Side-chain changes in a minibinder against a Devosiaceae thioesterase family protein

The target is a 4-hydroxybenzoyl-CoA thioesterase family active site protein from Devosiaceae.

Target sequence: MTVFGGEFGSDGVYRFPVRVYFEDTDFSTNVYHAAYLKFFERARTEFLRALGIHHFELIAGGQAFAIREMTISYDSPAHIDDLLEIATEMTEVGRARMVLRQTLVRDGEIICRAGVVAVLLNEKGRPVRLPARLRGLLDRD

Starting binder sequence: SGAQLLFLHESPNVLYVKFIDKLIPKPLIMHLDISDKGLIRKQVRKEVEKNVKVSQKIKEDYIKIITDDTLKFLQ

Predicted structure:
């Protein structure tokens, strides 16, 4: 079976490839700053999908993730045609929130880093309990 | 390189934004009204022009980075 995009490593880190397309760059041929946020969002979506958690199914049940807080650090530029890899790791998990560390890498060089605090909310904007697959992810020995 | 942004939802219509760069001695902190996304650039420009002491070229770069990243974050 062909698996789209990424996979978990033996270290528990989800790794997702991203090719820089022309649309991601500005006149200078560098990836423009906002495109990095898009890359990180795709990697988070695929991280959740690899755990069987789909945004559409959550929305159908009246739930959605909201990003409460995000930091982003621009360490080095990326360019047209680069093949990048996003490592996504959950570093904390609570009842309704999770903390993710994301690192964008090209051939071992760190390009961009993000920290994300996401909360699962219902349609009234109140926190609701995360799926068990997320809540139990950090319990492994 | 080295610029950093922090986004934090303070309320449904207010976004805290903290911008850090080596060219400014203090972080730029702003509380953006995000109820109308079309007005975000104007608010960012006002805060940068008022509070940041760098060349106009650098101010324009900051305004672009902060605005574009904020709009994408809210998307």
């Amino acid at each position: 079976m062909t698996v789209f995009g990424g996979e978990f490593g033996s270290d528990g880190v989800y790794r997702f490839p991203v090719r820089v397309y022309f649309e991601d760059t500005d006149f200078s041929t560098n990836v423009y700053h906002a495109a990095y946020l898009k890359f990180f969002e795709r990697a988070r979506t695929e991280f959740l999908r690899a755990l069987g958690i789909h945004h559409f199914e959550l929305i159908a049940g009246g739930q959605a993730f909201a990003i409460r807080e995000m930091t982003i650090s621009y360490d080095s530029p990326a360019h047209i045609d680069d093949l990048l890899e996003i490592a996504t790791e959950m570093t904390e998990v609570g009842r309704a929130r999770m903390v993710l560390r994301q690192t964008l890498v090209r051939d071992g060089e760190i390009i961009c880093r993000a920290g994300v605090v996401a909360v699962l909310l219902n349609e009234k904007g109140r926190p609701v309990r995360l799926p068990a697959r997320l809540r139990g992810l950090l319990d492994r020995d | 390189s080295g610029a950093q942004l922090l986004f934090l939802h303070e309320s449904p219509n207010v976004l805290y934004v903290k911008f850090i760069d080596k060219l400014i001695p203090k972080p730029l902190i702003m509380h953006l009204d995000i109820s109308d996304k079309g007005l975000i650039r104007k608010q960012v420009r006002k805060e940068v022009e008022k509070n940041v002491k760098v060349s106009q070229k650098i101010k324009e770069d900051y305004i672009k980075i902060i605005t574009d990243d904020t709009l994408k974050f809210l998307q």

All structures and binding outcomes here are computed predictions, with no experimental measurement behind them.

Round 1 makes the change H9E in the binder's first strand, where His9 forms a backbone hydrogen bond with target Arg68. Predicted binding is far weaker than for the starting design, which remains the running best. The variant cannot be placed reliably on the target, so no contacts explain the loss. A negative charge may be poorly tolerated here, despite the nearby arginine.

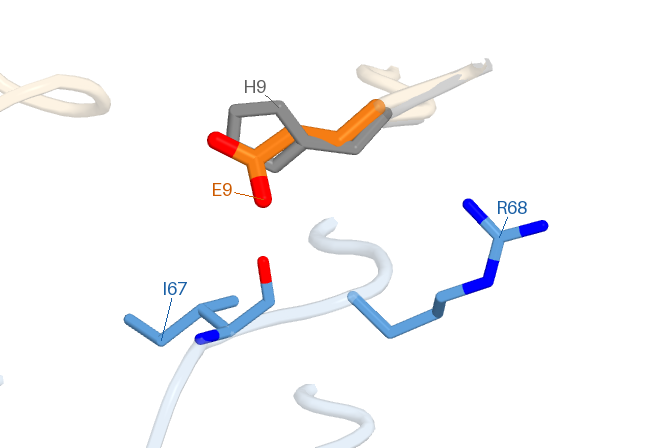
H9E is laid onto the earlier pose beside target Ile67 and Arg68, with the old side chain gray, the new one orange and target residues blue. Throughout, dashed lines are the polar contacts of just the one model drawn; only those that persist from model to model count as bonds in the text.

Round 2 tries L5Y on the same strand, at a leucine whose backbone bonds to that of target Ile72. The change is predicted to diminish binding greatly. No dependable bound structure emerges, though one possibility is that the tyrosine ring is too bulky for this site.

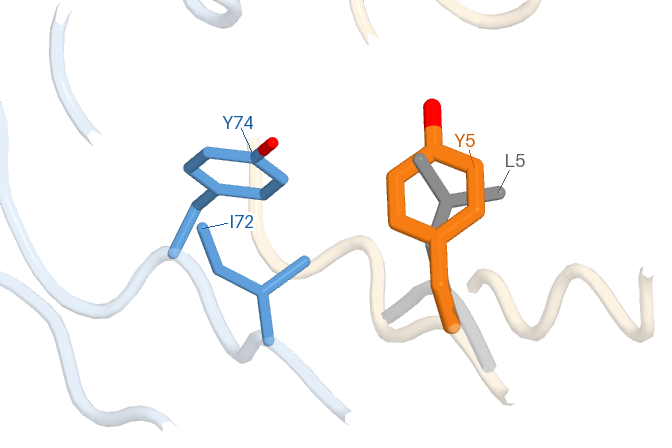
L5Y is overlaid on the earlier pose, with target Ile72 and Tyr74.

In round 3, L8R replaces a binder leucine that rests against target Glu69. Predicted binding is far stronger, and the variant becomes the running best. Arg8 keeps that packing and adds a salt bridge to Glu69, which probably explains the gain, since leucine offered the carboxylate no partner. Elsewhere, binder Ser1 gains a hydrogen bond to the backbone of target Asp75, while binder Leu6 loses contact with target Glu69.

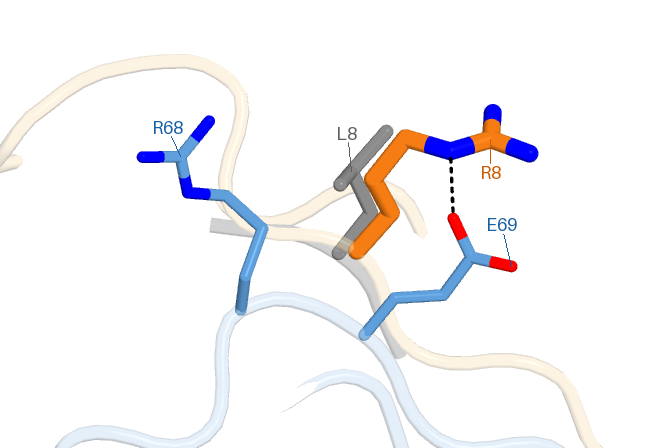
L8R is shown with target Arg68 and Glu69.

Round 4 moves to the binder's second helix with D69H. Binder Asp69 lies against target His33 and hydrogen bonds to target Tyr74 and the Ala34 backbone. The variant is far inferior by the score. Histidine touches all three residues and keeps the Tyr74 bond, but loses the one to Ala34. Binder Ser1 also lets go of target Asp75, and binder Lys64 of target Tyr32. The larger polar ring may fit awkwardly and shift the helix.

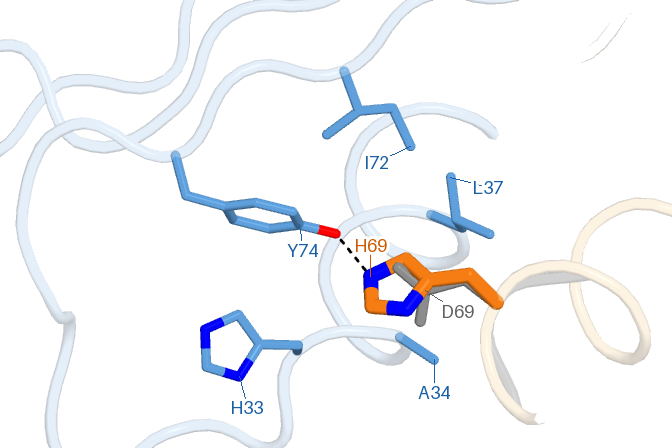
D69H appears among target His33, Ala34, Leu37, Ile72 and Tyr74.

Round 5 tests Q4V, at a strand glutamine that contacts target Ser73. Predicted binding is much weaker, and the binder's placement becomes uncertain. Valine generally suits strands, so the loss may reflect a need for glutamine's reach or polarity opposite the serine.

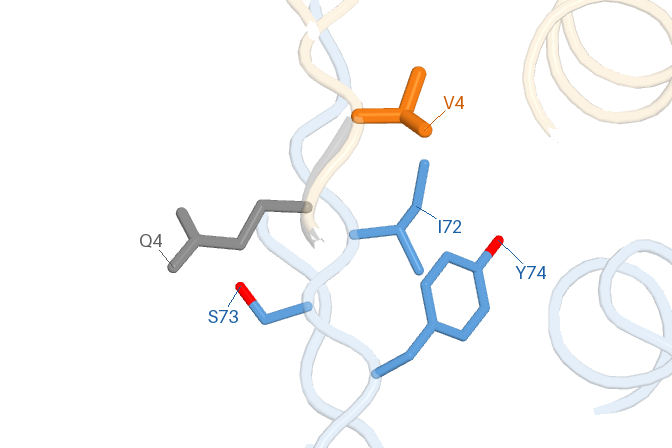
Q4V is shown with target Ile72, Ser73 and Tyr74.

Round 6 brings S1A to the binder's N-terminal loop, where Ser1 bonds to the backbone of target Asp75. Predicted binding is essentially unchanged, and the running best keeps serine. Ala1 lacks the bond and only grazes target Tyr74, suggesting that this terminal bond is worth little.

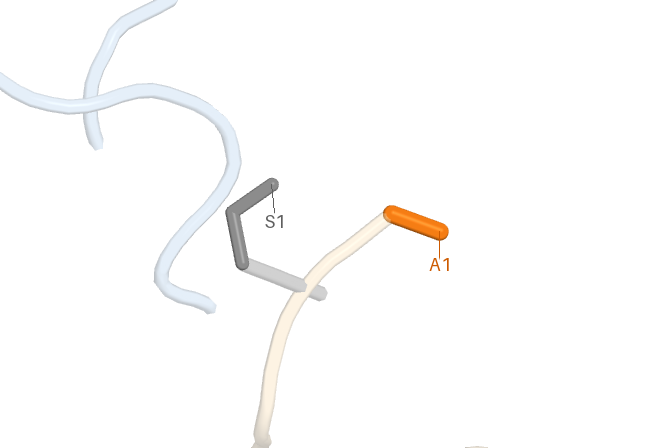
S1A is shown with the old binder laid onto the new pose and no target residue near enough to draw.

Round 7 replaces the same serine, with its bond to target Asp75, through S1Q. The two designs are about level by the score, so serine stays. Gln1 preserves the bond and also reaches target Ser76, but an extra contact at a presumably mobile chain end seems to add little.

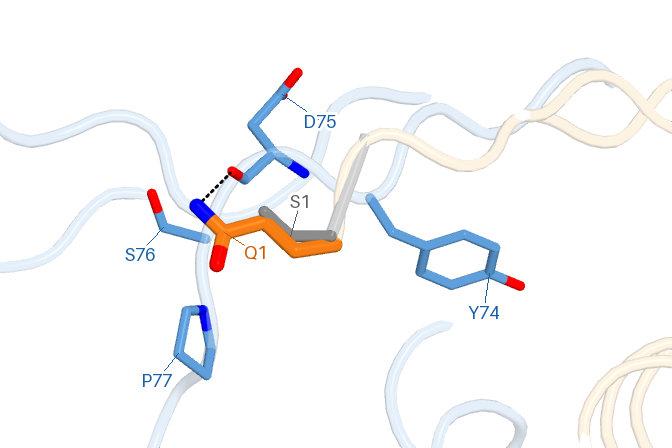
S1Q appears beside target Tyr74, Asp75, Ser76 and Pro77.

In round 8 the change is G2M, at a loop glycine whose backbone bonds to that of target Tyr74. It is predicted to diminish binding sharply. There is no trustworthy complex to inspect. The loop may need glycine's conformational freedom, or it may lack room for methionine.

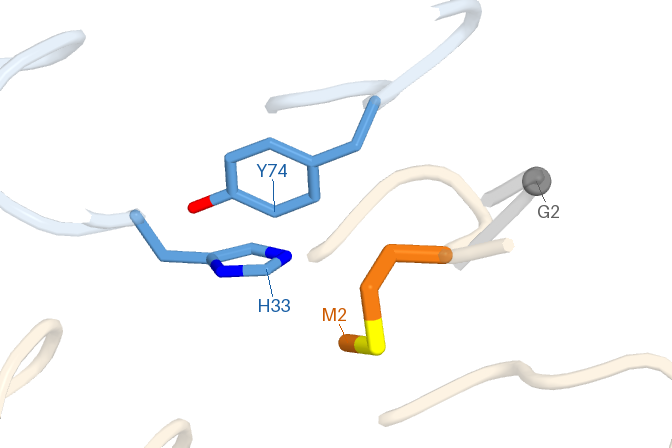
G2M is laid onto the earlier pose, with target His33 and Tyr74.

Round 9 tries L5I at the binder leucine paired with target Ile72. Predicted binding holds steady, and leucine is retained. Ile5 keeps the backbone bond and adds contact with target Tyr74. An aliphatic side chain of the same size apparently serves equally well.

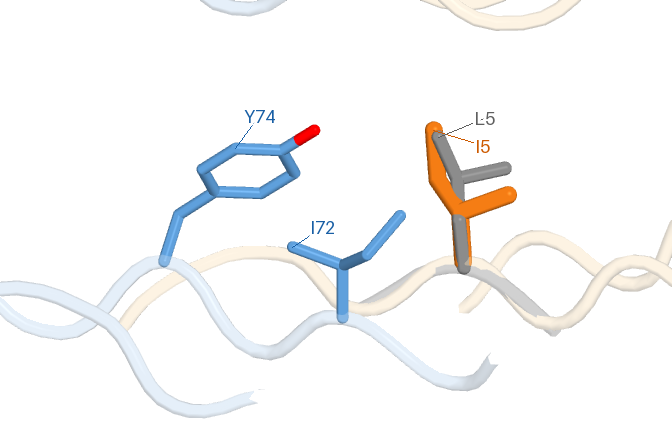
L5I is shown with target Ile72 and Tyr74.

Round 10 applies S1P to the serine that bonds to target Asp75. The variant is comparable by the score and is not carried forward. Pro1 gives up the bond and merely brushes target Tyr74, again implying that the first side chain matters little.

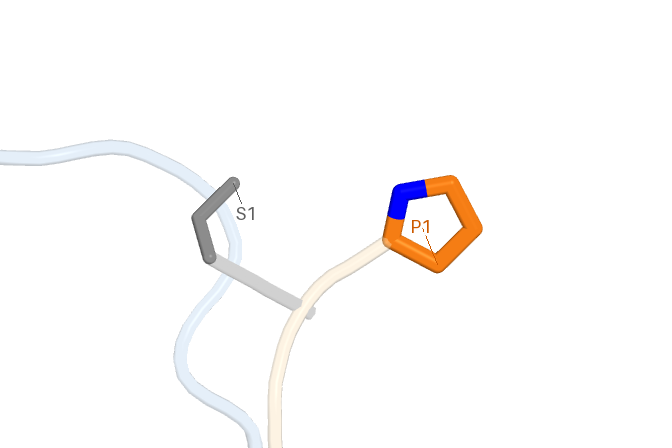
S1P is shown with the old binder overlaid on the new pose and no target residue within drawing range.

Round 11 makes F7V, where binder Phe7 pairs through its backbone with target Met70. Predicted binding is weaker. The backbone bond survives, and new contacts join binder Leu5 to target Ile72 and binder Phe73 to target Glu69. These contacts do not account for the decline, but the small valine may leave space unfilled.

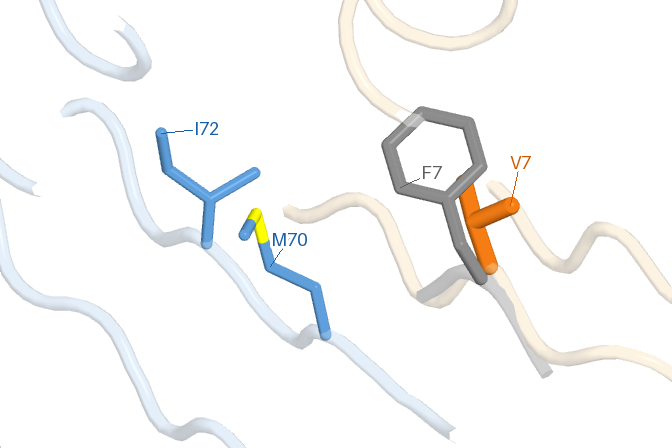
F7V appears with target Met70 and Ile72.

With L5T, round 12 returns to the leucine bonded to the backbone of target Ile72. This variant is inferior by the score. Thr5 keeps the bond and binder Leu6 regains target Glu69, but binder Ser1 loses its bond to target Asp75 and binder Asp69 its packing against target His33. Threonine is probably too small or too polar to stand in for leucine.

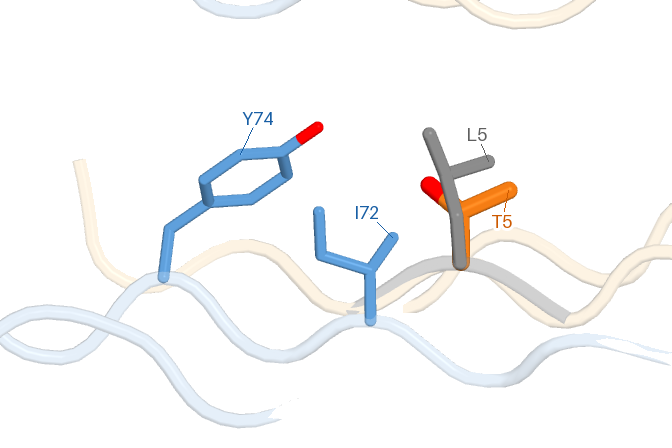
L5T is shown beside target Ile72 and Tyr74.

Round 13 tests H9F. In the running best, binder His9 both lies against target Arg68 and bonds to its backbone. Predicted binding is about the same, so histidine stays. Phe9 preserves both interactions, suggesting that either flat ring can fill the role. Binder Asp69 gains packing against target Ala34, while the binder's links to target Asp75 and Tyr32 drop away.

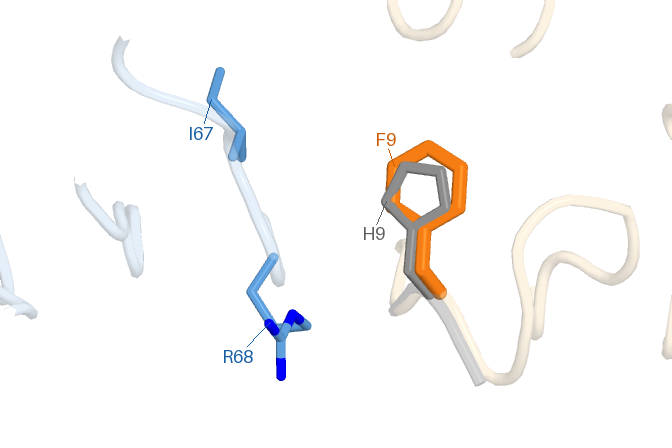
H9F is shown with target Ile67 and Arg68.

Round 14 makes F73V in the binder helix, at a phenylalanine resting on target Ile67 and Met70. The result is a near tie by the score, and phenylalanine is kept. Val73 only skims target Leu37 and Met70, and the links to target Asp75 and Tyr32 are lost. However, binder Lys72 gains a salt bridge to target Glu41, which may offset the reduced packing.

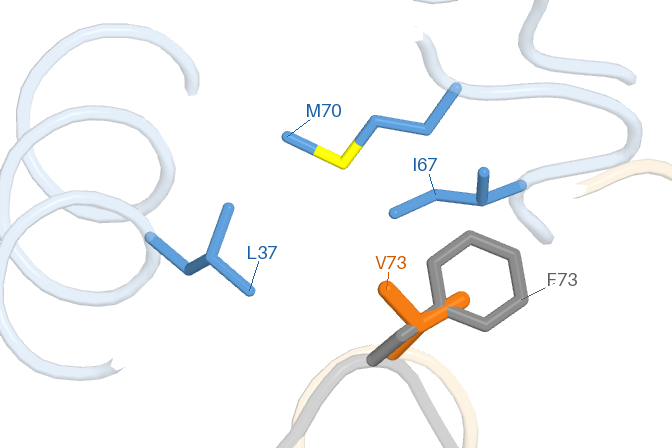
F73V appears with target Leu37, Ile67 and Met70.

In round 15, F73W replaces that same ring over target Ile67 and Met70. Predicted binding is far weaker. Trp73 touches both residues and target Arg68 as well, but binder Lys64 and Asp68 lose their hold on target Tyr32. The bulky indole may push the helix out of its preferred position.

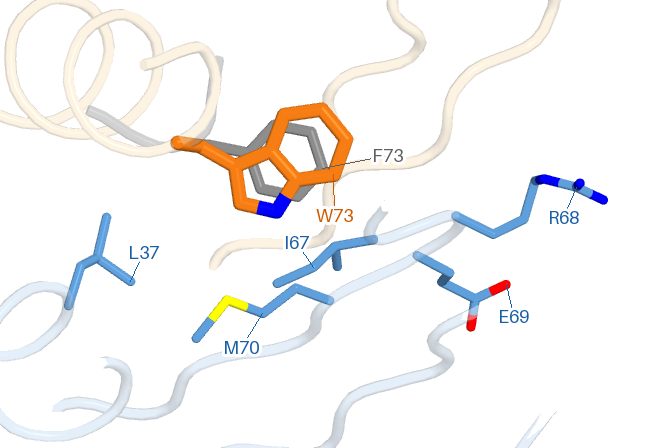
F73W is shown among target Leu37, Ile67, Arg68, Glu69 and Met70.

Round 16 tries A3I, at a loop alanine that shares a backbone hydrogen bond with target Tyr74. The change is predicted to boost binding and joins L8R in the running best. Ile3 keeps the bond and now packs against the tyrosine. The added nonpolar contact likely drives the gain, which comes even though binder Lys64 and Asp68 release target Tyr32.

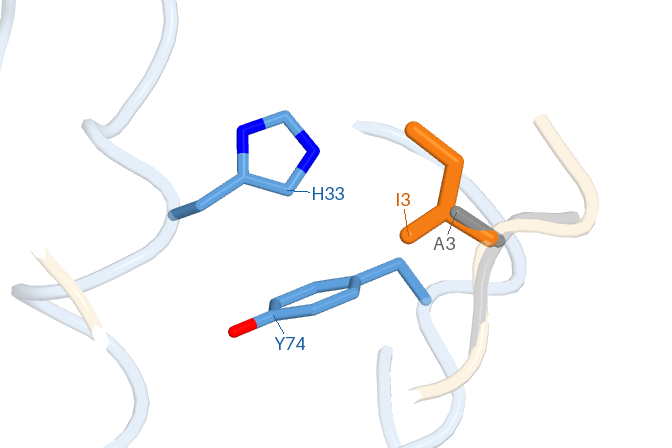
A3I is shown with target His33 and Tyr74.

Round 17 makes D69V, at the binder aspartate that touches target His33 and bonds to target Ala34 and Tyr74. The variant is superior by the score and becomes the running best. Val69 gives up both hydrogen bonds and nestles against target His33, Ala34 and Leu37. Binder Lys72 gains contact with Ala34, while binder Gly2 loses its backbone bond to Tyr74. A compact nonpolar group plausibly suits this patch because it avoids both the cost of burying a charge and the bulk of histidine.

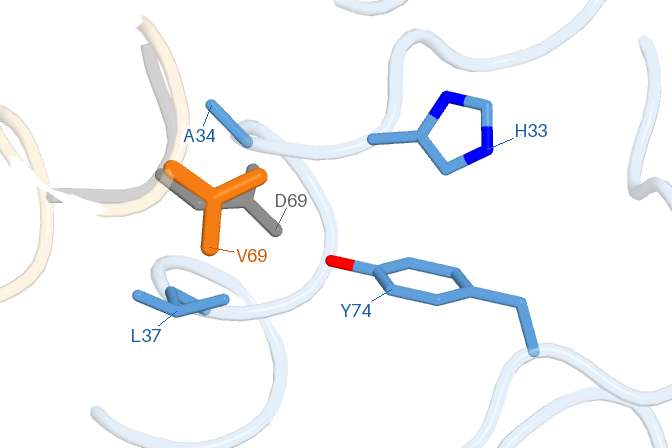
D69V appears among target His33, Ala34, Leu37 and Tyr74.

Round 18 tests F7L at the phenylalanine paired with target Met70. Predicted binding scarcely moves, and phenylalanine remains. Leu7 keeps the backbone bond, binder Leu5 and Phe73 gain the same contacts as with F7V, and binder Lys72 leaves target Ala34. Leucine may supply enough nonpolar bulk where valine does not.

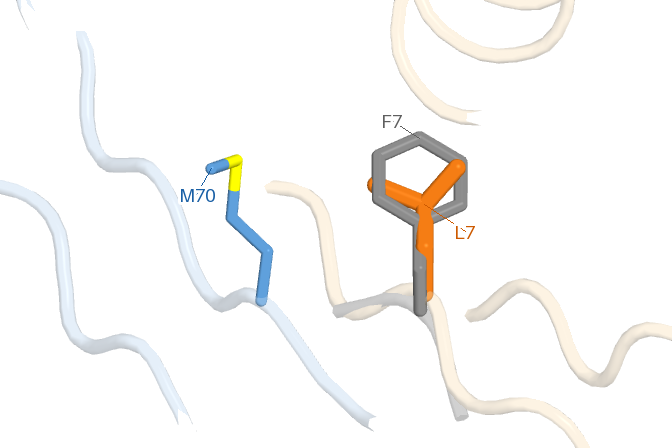
F7L is shown with target Met70.

The best design overall is the round 17 variant, which carries A3I, L8R and D69V. Its predicted binding is far stronger than that of the starting design, and its interface is modelled with confidence.

Final binder sequence: SGIQLLFRHESPNVLYVKFIDKLIPKPLIMHLDISDKGLIRKQVRKEVEKNVKVSQKIKEDYIKIITDVTLKFLQ

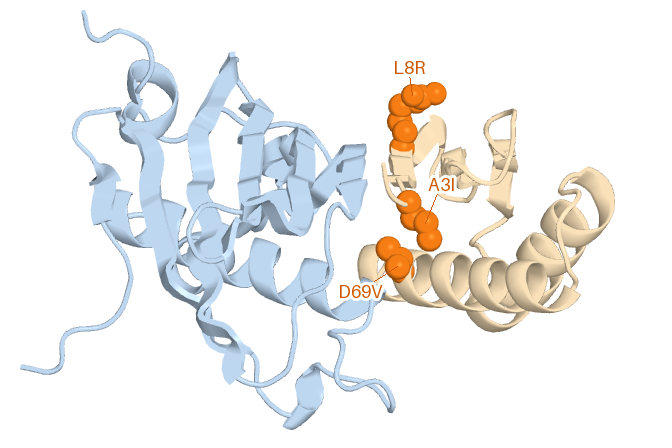
The whole final complex shows the target in pale blue, the binder in pale orange and the side chains that differ from the start as orange spheres.

Against this target, the predictions favor a binder that pairs edge to edge with a target strand, using backbone hydrogen bonds from binder positions 3, 5, 7 and 9 to target Tyr74, Ile72, Met70 and Arg68, respectively. Along that stretch they favor arginine at binder position 8 to meet target Glu69, and isoleucine at 3 to cover target Tyr74. They also prefer glycine at binder position 2, glutamine at 4, leucine or isoleucine at 5, phenylalanine or leucine at 7, and histidine or phenylalanine at 9. Position 1 tolerates every replacement tried.

The binder helix supplies the rest of the interface, with Ile65 on target His33, Lys72 on target Ala34, Leu37 and Lys38, and Phe73 on target Ile67 and Met70. Here the predictions favor a compact nonpolar valine at binder position 69 and accept phenylalanine or valine at 73. Across the binder, they argue against methionine at 2, valine at 4 or 7, threonine at 5 and glutamate at 9, and against the added bulk of tyrosine at 5, histidine at 69 or tryptophan at 73.